# Mutations of a minibinder against a YgiT-type zinc finger protein

The starting design is a helical minibinder of 93 residues, modelled against a bacterial YgiT-type zinc finger domain-containing protein. All structures and outcomes described here are predicted computationally, not measured by experiment.

Target sequence: MSTAIDRCDLCSGELVPGKTTLEIWREEQLVVIRDVPADVCVQCNEAYISSGVSERLDHFLIENEGHPPEQYLSVPQYSASQAMGES

Starting design: SIIELLERMVELVKKASGVEKFRAYIILKNIAREIIRLPKLSEEDKERARELLREIVAAGNYGPPDPEKNAGFDPELFDELARRARRRIAELQ

Structure prediction before any mutation:
């Protein structure tokens, strides 16, 4: 066994291979990308995406957007006035 | 210095929104981690880089597009700073 445990740069928790979900505004549309490979801190849940993965995501988001999404999500929105009970 | 480059990039990303902020945020986060992990960097500079990484993470919310913020974001300058930071990281490995 030769592999050292990688540690979160923020909290020193163990980083383990996992996945994260990204929420990105593109114009007036919220784009959600699930199952993005990342190292995830078991303590603070911060996710770290490699340069290779980020380069592919950048290409997808900026230069190649012809692929239809798997699904569309219904996302409720509230104003601060509504949430705070202003009348 | 490499900390000054990181500071400049953080200030630029604060001016970005939408897809441009997301792109820059990921690049910047990766660069900050590489800087923190440099064996030759002083502990004072490592702590400063960690502070900047915390700031990047706290500002990770990209929000809806805001053309006024993006008007202050210069993507060519950001890319040049990132290239300089990567060169400096390689020198300090």
């Amino acid at each position: 066994m030769s592999t050292a445990i990688d540690r979160c740069d923020l909290c020193s928790g163990e980083l383990v291979p996992g996945k994260t979900t990204l929420e990105i505004w593109r114009e007036e549309q919220l784009v959600v990308i699930r199952d993005v490979p990342a190292d995830v801190c078991v303590q603070c849940n911060e996710a770290y995406i490699s340069s290779g993965v980020s380069e592919r995501l950048d290409h997808f988001l900026i230069e190649n957007e012809g692929h239809p999404p798997e699904q569309y999500l219904s996302v409720p929105q509230y104003s601060a006035s509504q949430a705070m009970g202003e009348s | 210095s490499i900390i000054e480059l990181l500071e400049r990039m953080v200030e630029l990303v604060k001016k970005a929104s939408g897809v441009e902020k997301f792109r820059a945020y990921i690049i910047l986060k990766n660069i900050a981690r590489e800087i923190i992990r440099l064996p030759k960097l002083s502990e004072e500079d490592k702590e400063r880089a960690r502070e900047l990484l915390r700031e990047i993470v706290a500002a990770g919310n990209y929000g809806p597009p805001d053309p006024e913020k993006n008007a202050g974001f210069d993507p060519e300058l950001f890319d040049e700073l990132a290239r300089r930071a990567r060169r400096r990281i390689a020198e300090l490995q």

The binder lays its second helix along the target. At one end, its Val19 forms a backbone hydrogen bond with target Trp25, and its Phe22 rests against target Leu22, Ile24 and Leu61. Further along, binder Arg23, Lys29, Arg33 and Arg37 form salt bridges with acidic target residues. The third helix covers target Leu10, and the following loop brings binder Pro64 and Pro65 against target Trp25. Each step makes one mutation in the current lead, the best design so far.

## N30H

N30H, in the second helix, is disfavored by the calculation. Binder Asn30 hydrogen-bonds to the backbone of target Ile49. Histidine keeps that bond and adds contact with target Ser51, so no lost interaction explains the result, though the ring may fit less comfortably.

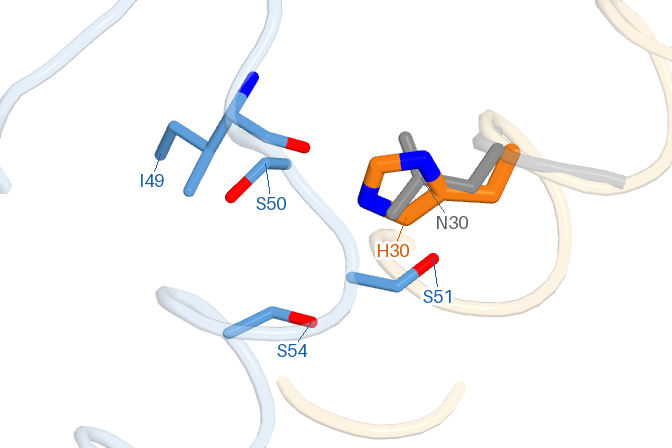
N30H beside target Ile49, Ser50, Ser51 and Ser54, with the old side chain gray, the new one orange and target residues blue. These views use one predicted model apiece and draw its polar contacts as dashes; only those that persist from model to model count as bonds in the text.

## I36P

The predicted effect of I36P is strongly negative. Binder Ile36 only grazes target Asp9, yet the mutant cannot be placed reliably on the target. Proline lacks a backbone amide hydrogen and probably distorts the second helix between two salt-bridging arginines.

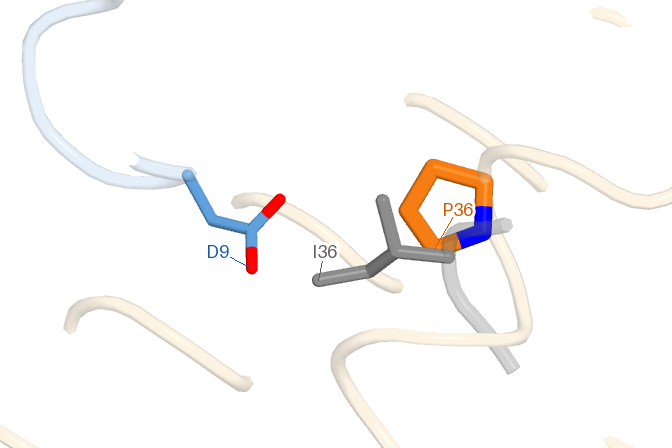
I36P with target Asp9.

## R33W

R33W is predicted to diminish binding greatly. Binder Arg33 lies against target Tyr48 and pairs with target Asp9, whereas the tryptophan variant has no dependable binding mode. A bulky, neutral indole cannot replace the salt bridge, which likely contributes to the loss.

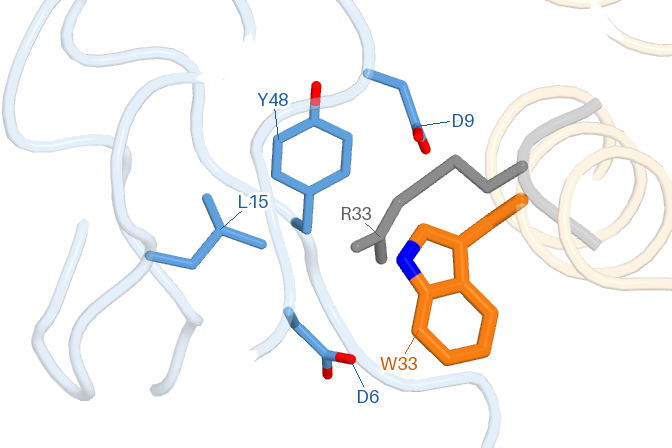
R33W among target Asp6, Asp9, Leu15 and Tyr48.

## V19I

The calculation is essentially indifferent to V19I. Both binder residues form the backbone bond with target Trp25 and touch target Arg26. Isoleucine also reaches target Leu61, but without evident benefit, and valine stays.

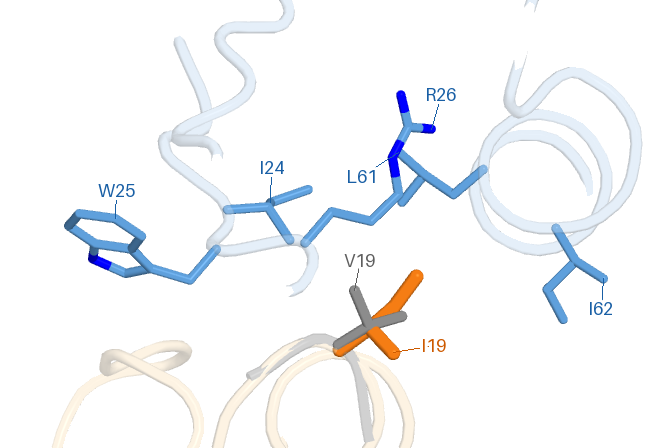
V19I near target Ile24, Trp25, Arg26, Leu61 and Ile62.

## I36H

I36H is strongly disfavored. The isoleucine's marginal contact with target Asp9 does little to explain why the modelled complex becomes uncertain. Since histidine and proline both fare badly, this part of the binder helix may need an aliphatic side chain for its own structure.

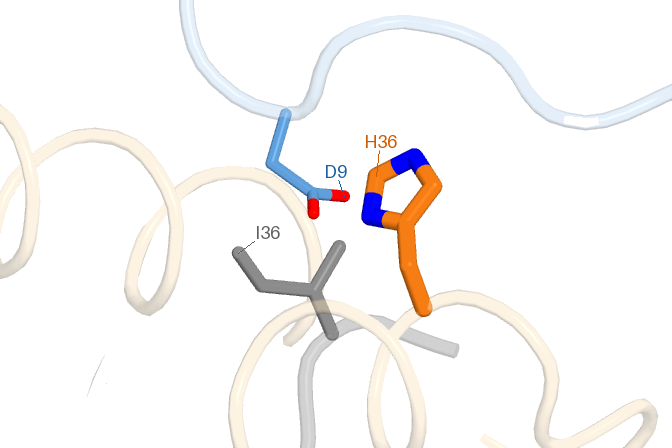
I36H next to target Asp9.

## G18R

G18R has a large negative predicted effect. Binder Gly18, in the loop before the second helix, just brushes target Trp25, and with arginine no trustworthy complex emerges. The turn may require glycine's backbone freedom or lack room for a long side chain.

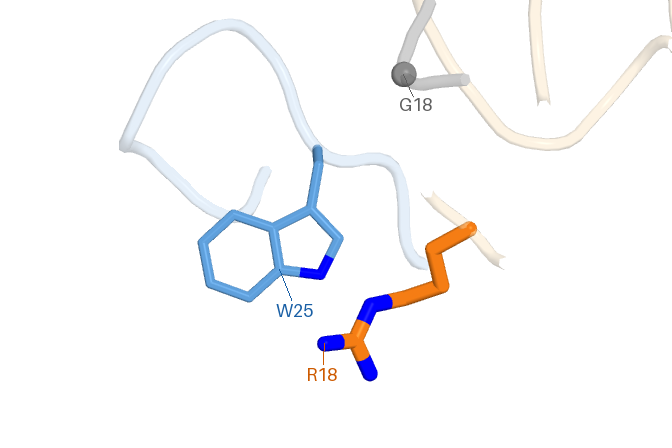
G18R near target Trp25, with the variant superimposed on the earlier design's pose.

## R33K

The calculation disfavors R33K. Lysine preserves the charge with which binder Arg33 engages target Asp9, yet the binder's placement becomes doubtful. Together with R33W, this suggests that the site prefers the flat, charged guanidinium group, which suits both a carboxylate and the ring of target Tyr48.

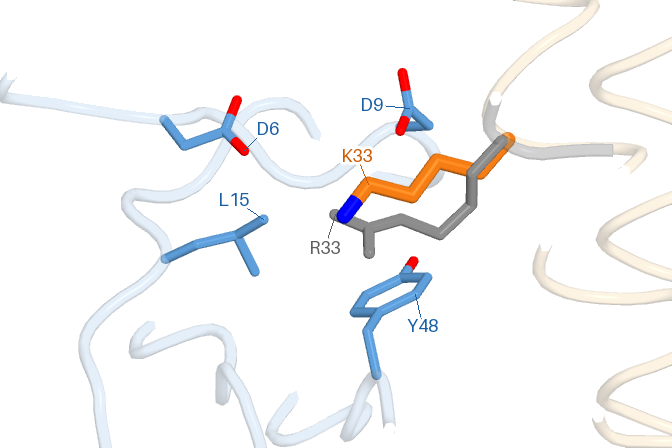
R33K with target Asp6, Asp9, Leu15 and Tyr48.

## Y62F

Y62F is predicted to boost binding and enters the current lead. Binder Tyr62, in the loop after the third helix, only skims the target strand from Leu22 to Trp25. Phenylalanine settles against target Ile24 and forms a backbone-to-backbone hydrogen bond with target Trp25. Removing the hydroxyl plausibly lets the ring sit on a nonpolar surface and draws the loop alongside the strand.

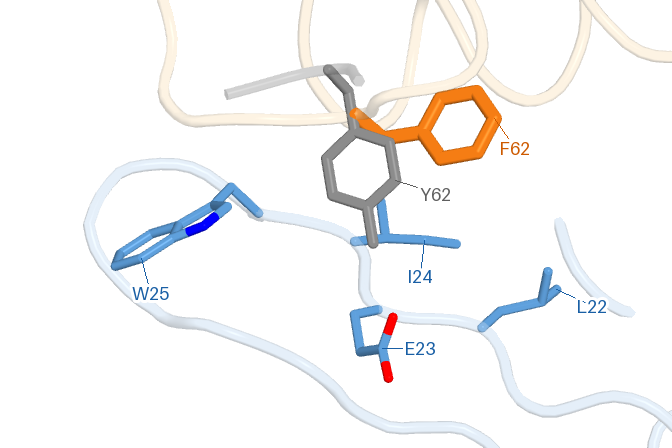
Y62F beside target Leu22, Glu23, Ile24 and Trp25.

## F62I

For F62I, made in the new lead, the predicted effect is negative. Isoleucine touches target Glu23 instead of Ile24, and the backbone bond to target Trp25 passes to binder Gly63. Hydrophobicity alone thus seems insufficient, and the phenyl ring's shape may set the loop's alignment.

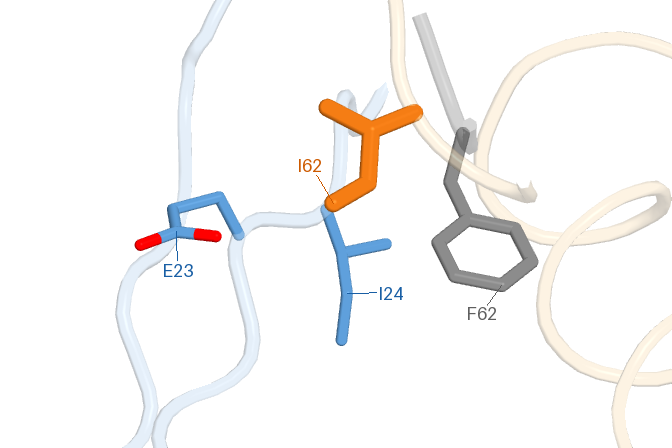
F62I with target Glu23 and Ile24.

## F73Y

F73Y is disfavored by the calculation. Neither residue at this binder loop position makes lasting contact with the target, so the interface offers no explanation. The hydroxyl might disturb the binder's own packing.

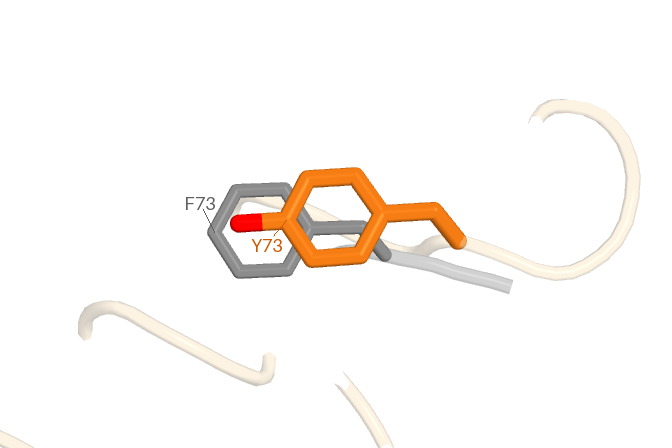
F73Y, with no target residue close enough to draw.

## L28A

L28A leaves predicted binding about the same and is not retained. Although binder position 28 belongs to the second helix, neither leucine nor alanine there engages the target consistently.

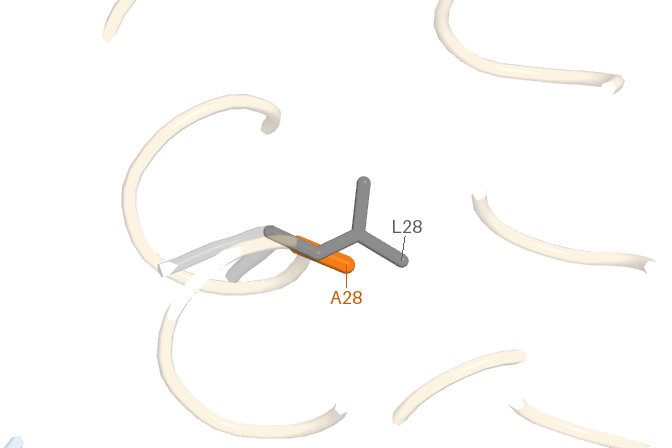
L28A, with no target residue within drawing range.

## G63F

G63F is predicted to diminish binding. Like the glycine, the new ring in this binder loop hardly meets target Trp25, but contacts shift elsewhere. Binder Val19 trades target Arg26 for Ile24, while binder Phe22 and Ile26 lose target Leu57 and Ser54, respectively. Binder Arg23 gains a salt bridge to target Asp58 and binder Phe62 gains packing against target Trp25, apparently too little to offset the rearrangement.

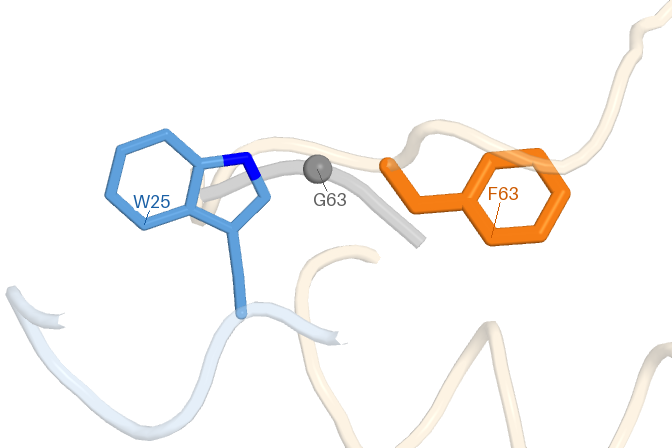
G63F beside target Trp25.

## V57R

The calculation strongly disfavors V57R, in the third helix. Arginine keeps the valine's contacts with target Leu10 and Glu46 and adds a salt bridge to the latter. However, binder Phe22, Asn30 and Arg54 lose their respective contacts with target Leu57, Ser51 and Leu10. Accommodating the longer side chain seems to cost more than the charge pair returns.

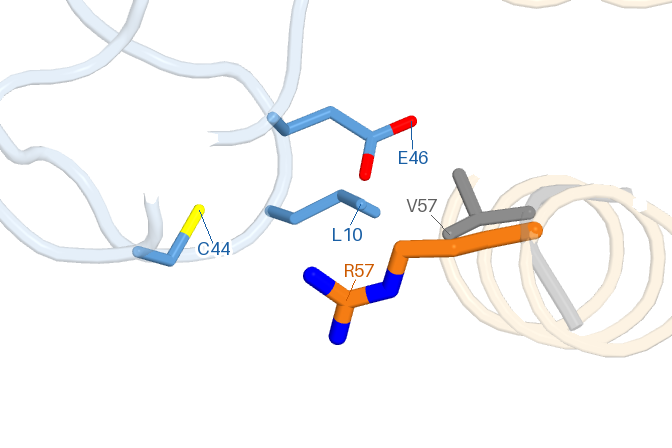
V57R among target Leu10, Cys44 and Glu46.

## I26Q

The predicted effect of I26Q is positive, and it joins Y62F in the current lead. Binder Ile26, midway along the second helix, lies against target Ile49 and Ser54. Glutamine retains both contacts and adds a hydrogen bond to the serine. An amide appears to suit this partly polar patch, even though binder Asn30 loses its bond to target Ser51 and binder Pro65 leaves target Glu27.

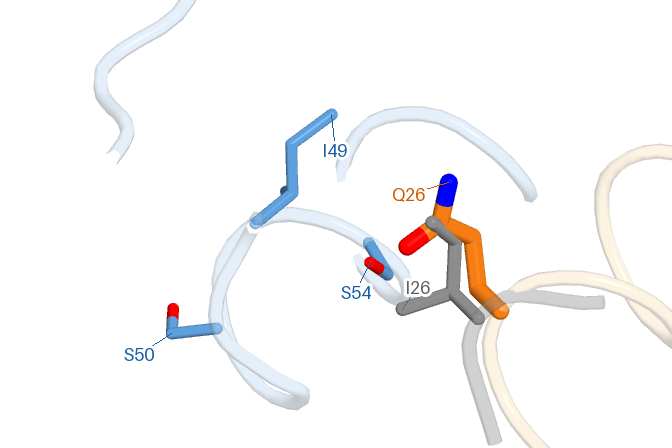
I26Q with target Ile49, Ser50 and Ser54.

## R37Q

R37Q is predicted to diminish binding sharply. Binder Arg37, late in the second helix, forms salt bridges with target Asp6 and Asp9 and hydrogen-bonds to the backbone of target Arg7. Neutral glutamine sustains none of this. Binder Gln26 also loses target Ile49 and its bond to Ser54, and gains elsewhere, including a bond from binder Tyr25 to target Glu46, apparently cannot compensate.

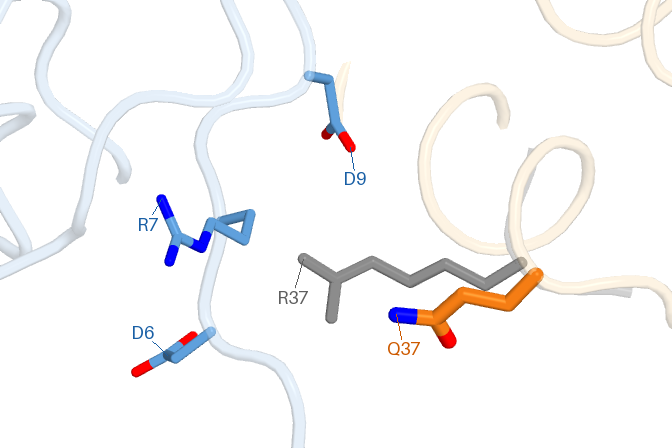
R37Q near target Asp6, Arg7 and Asp9.

## R37I

R37I is strongly disfavored too. Isoleucine exchanges the arginine's polar network for a nonpolar contact with target Ile5, while at the helix's other end binder Val19 and Phe22 come away from target Leu61. Both replacements suggest that this acidic target loop needs a positive partner, which may also help seat the whole helix.

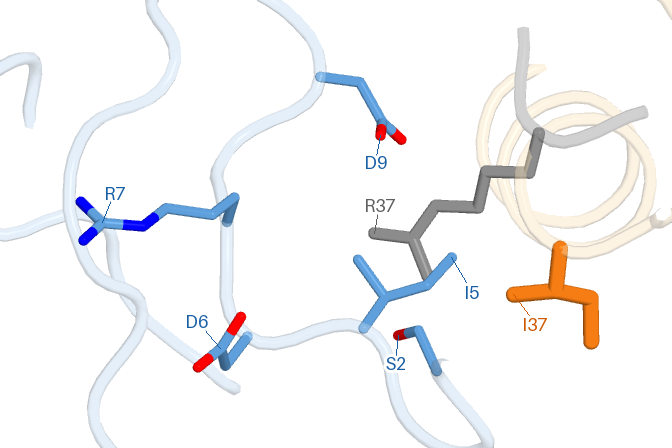
R37I with target Ser2, Ile5, Asp6, Arg7 and Asp9.

## L5I

The predicted effect of L5I is neutral, and leucine remains. This position in the binder's first helix has no persistent target contact with either side chain.

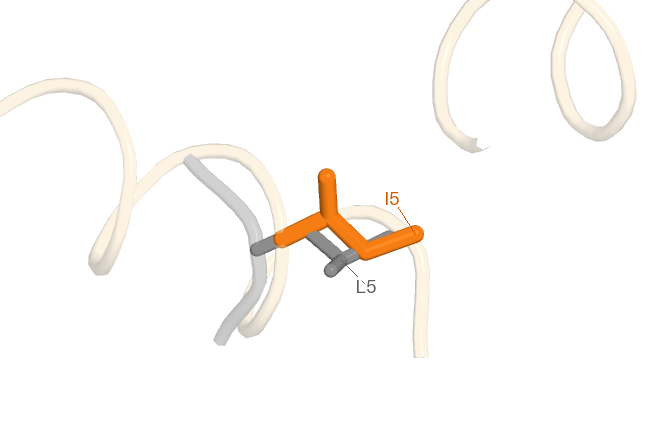
L5I, with no target residue near enough to show.

## F62Y

F62Y, which restores the original residue, is disfavored by the calculation. The binder loop gives up its packing on target Ile24 and its backbone bond to Trp25, keeping only faint contacts. Binder Gln26 also loses target Ile49 and its bond to Ser54. The preference for phenylalanine therefore holds with either isoleucine or glutamine at binder position 26.

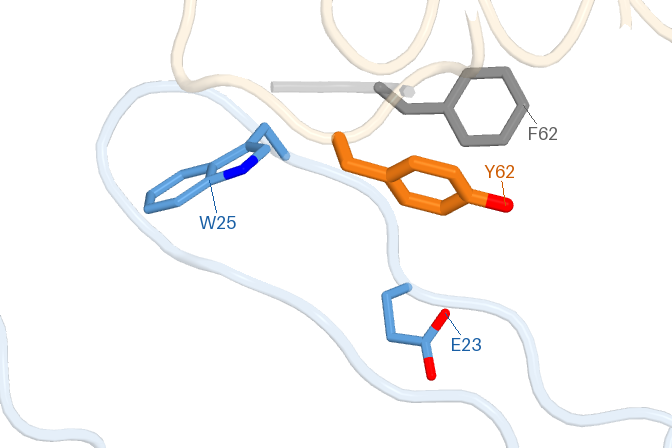
F62Y beside target Glu23 and Trp25, with the old binder superimposed on the new pose.

## R86K

R86K makes no appreciable difference to predicted binding and is not carried forward. The exchange conserves charge in the binder's fourth helix, where neither residue maintains contact with the target.

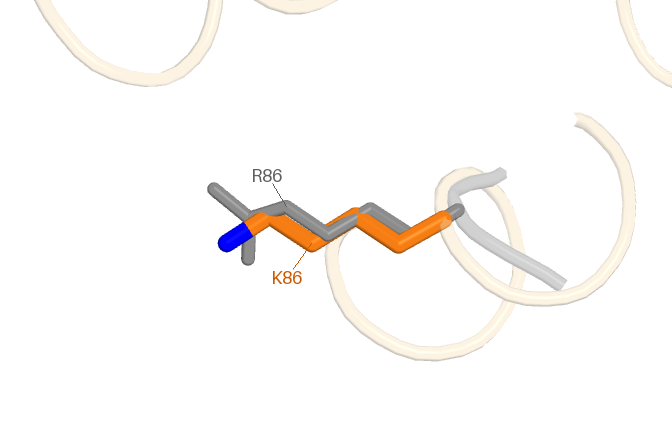
R86K, with no target residue close enough to appear.

## The resulting design and the target's preferences

The best design overall carries Y62F and I26Q and is strongly favored over the start by the calculation, with a confidently predicted interface.

Final design: SIIELLERMVELVKKASGVEKFRAYQILKNIAREIIRLPKLSEEDKERARELLREIVAAGNFGPPDPEKNAGFDPELFDELARRARRRIAELQ

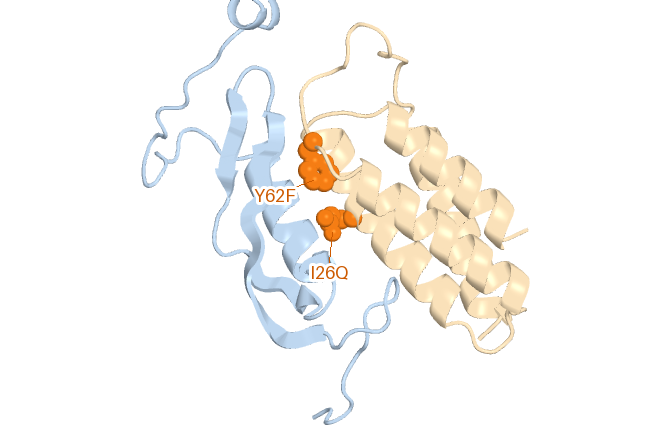
The whole final complex, with the target pale blue, the binder pale orange and side chains that differ from the start as orange spheres.

The predictions favor a binder helix that matches the changing chemistry along the target. At the acidic end, they call for binder Arg37 against target Asp6 and Asp9, and binder Arg33 against target Asp9 and Tyr48, where even lysine falls short. In the middle, binder Gln26 is preferred to isoleucine, probably because it both packs and hydrogen-bonds to target Ser54. At the nonpolar end, binder positions 19 and 62 both make backbone bonds to target Trp25. The former accepts valine or isoleucine, while the latter favors phenylalanine over tyrosine or isoleucine.

The modelled interface also rests on binder Phe22 in the target's hydrophobic patch, binder Arg23 at target Asp58, binder Lys29 at target Glu46, binder Leu53 and Arg54 over target Leu10, and binder Pro64 on target Trp25, although alternatives there remain untested.

The calculations argue against large side chains at binder Gly18 and Gly63, arginine in place of the compact Val57, histidine at Asn30, proline or histidine at Ile36, and tyrosine at Phe73. Several of these positions scarcely meet the target, so sparse contact does not make a residue free to change. What the predictions favor are modest changes that add a hydrogen bond while preserving the two arginine anchors and the hydrophobic packing.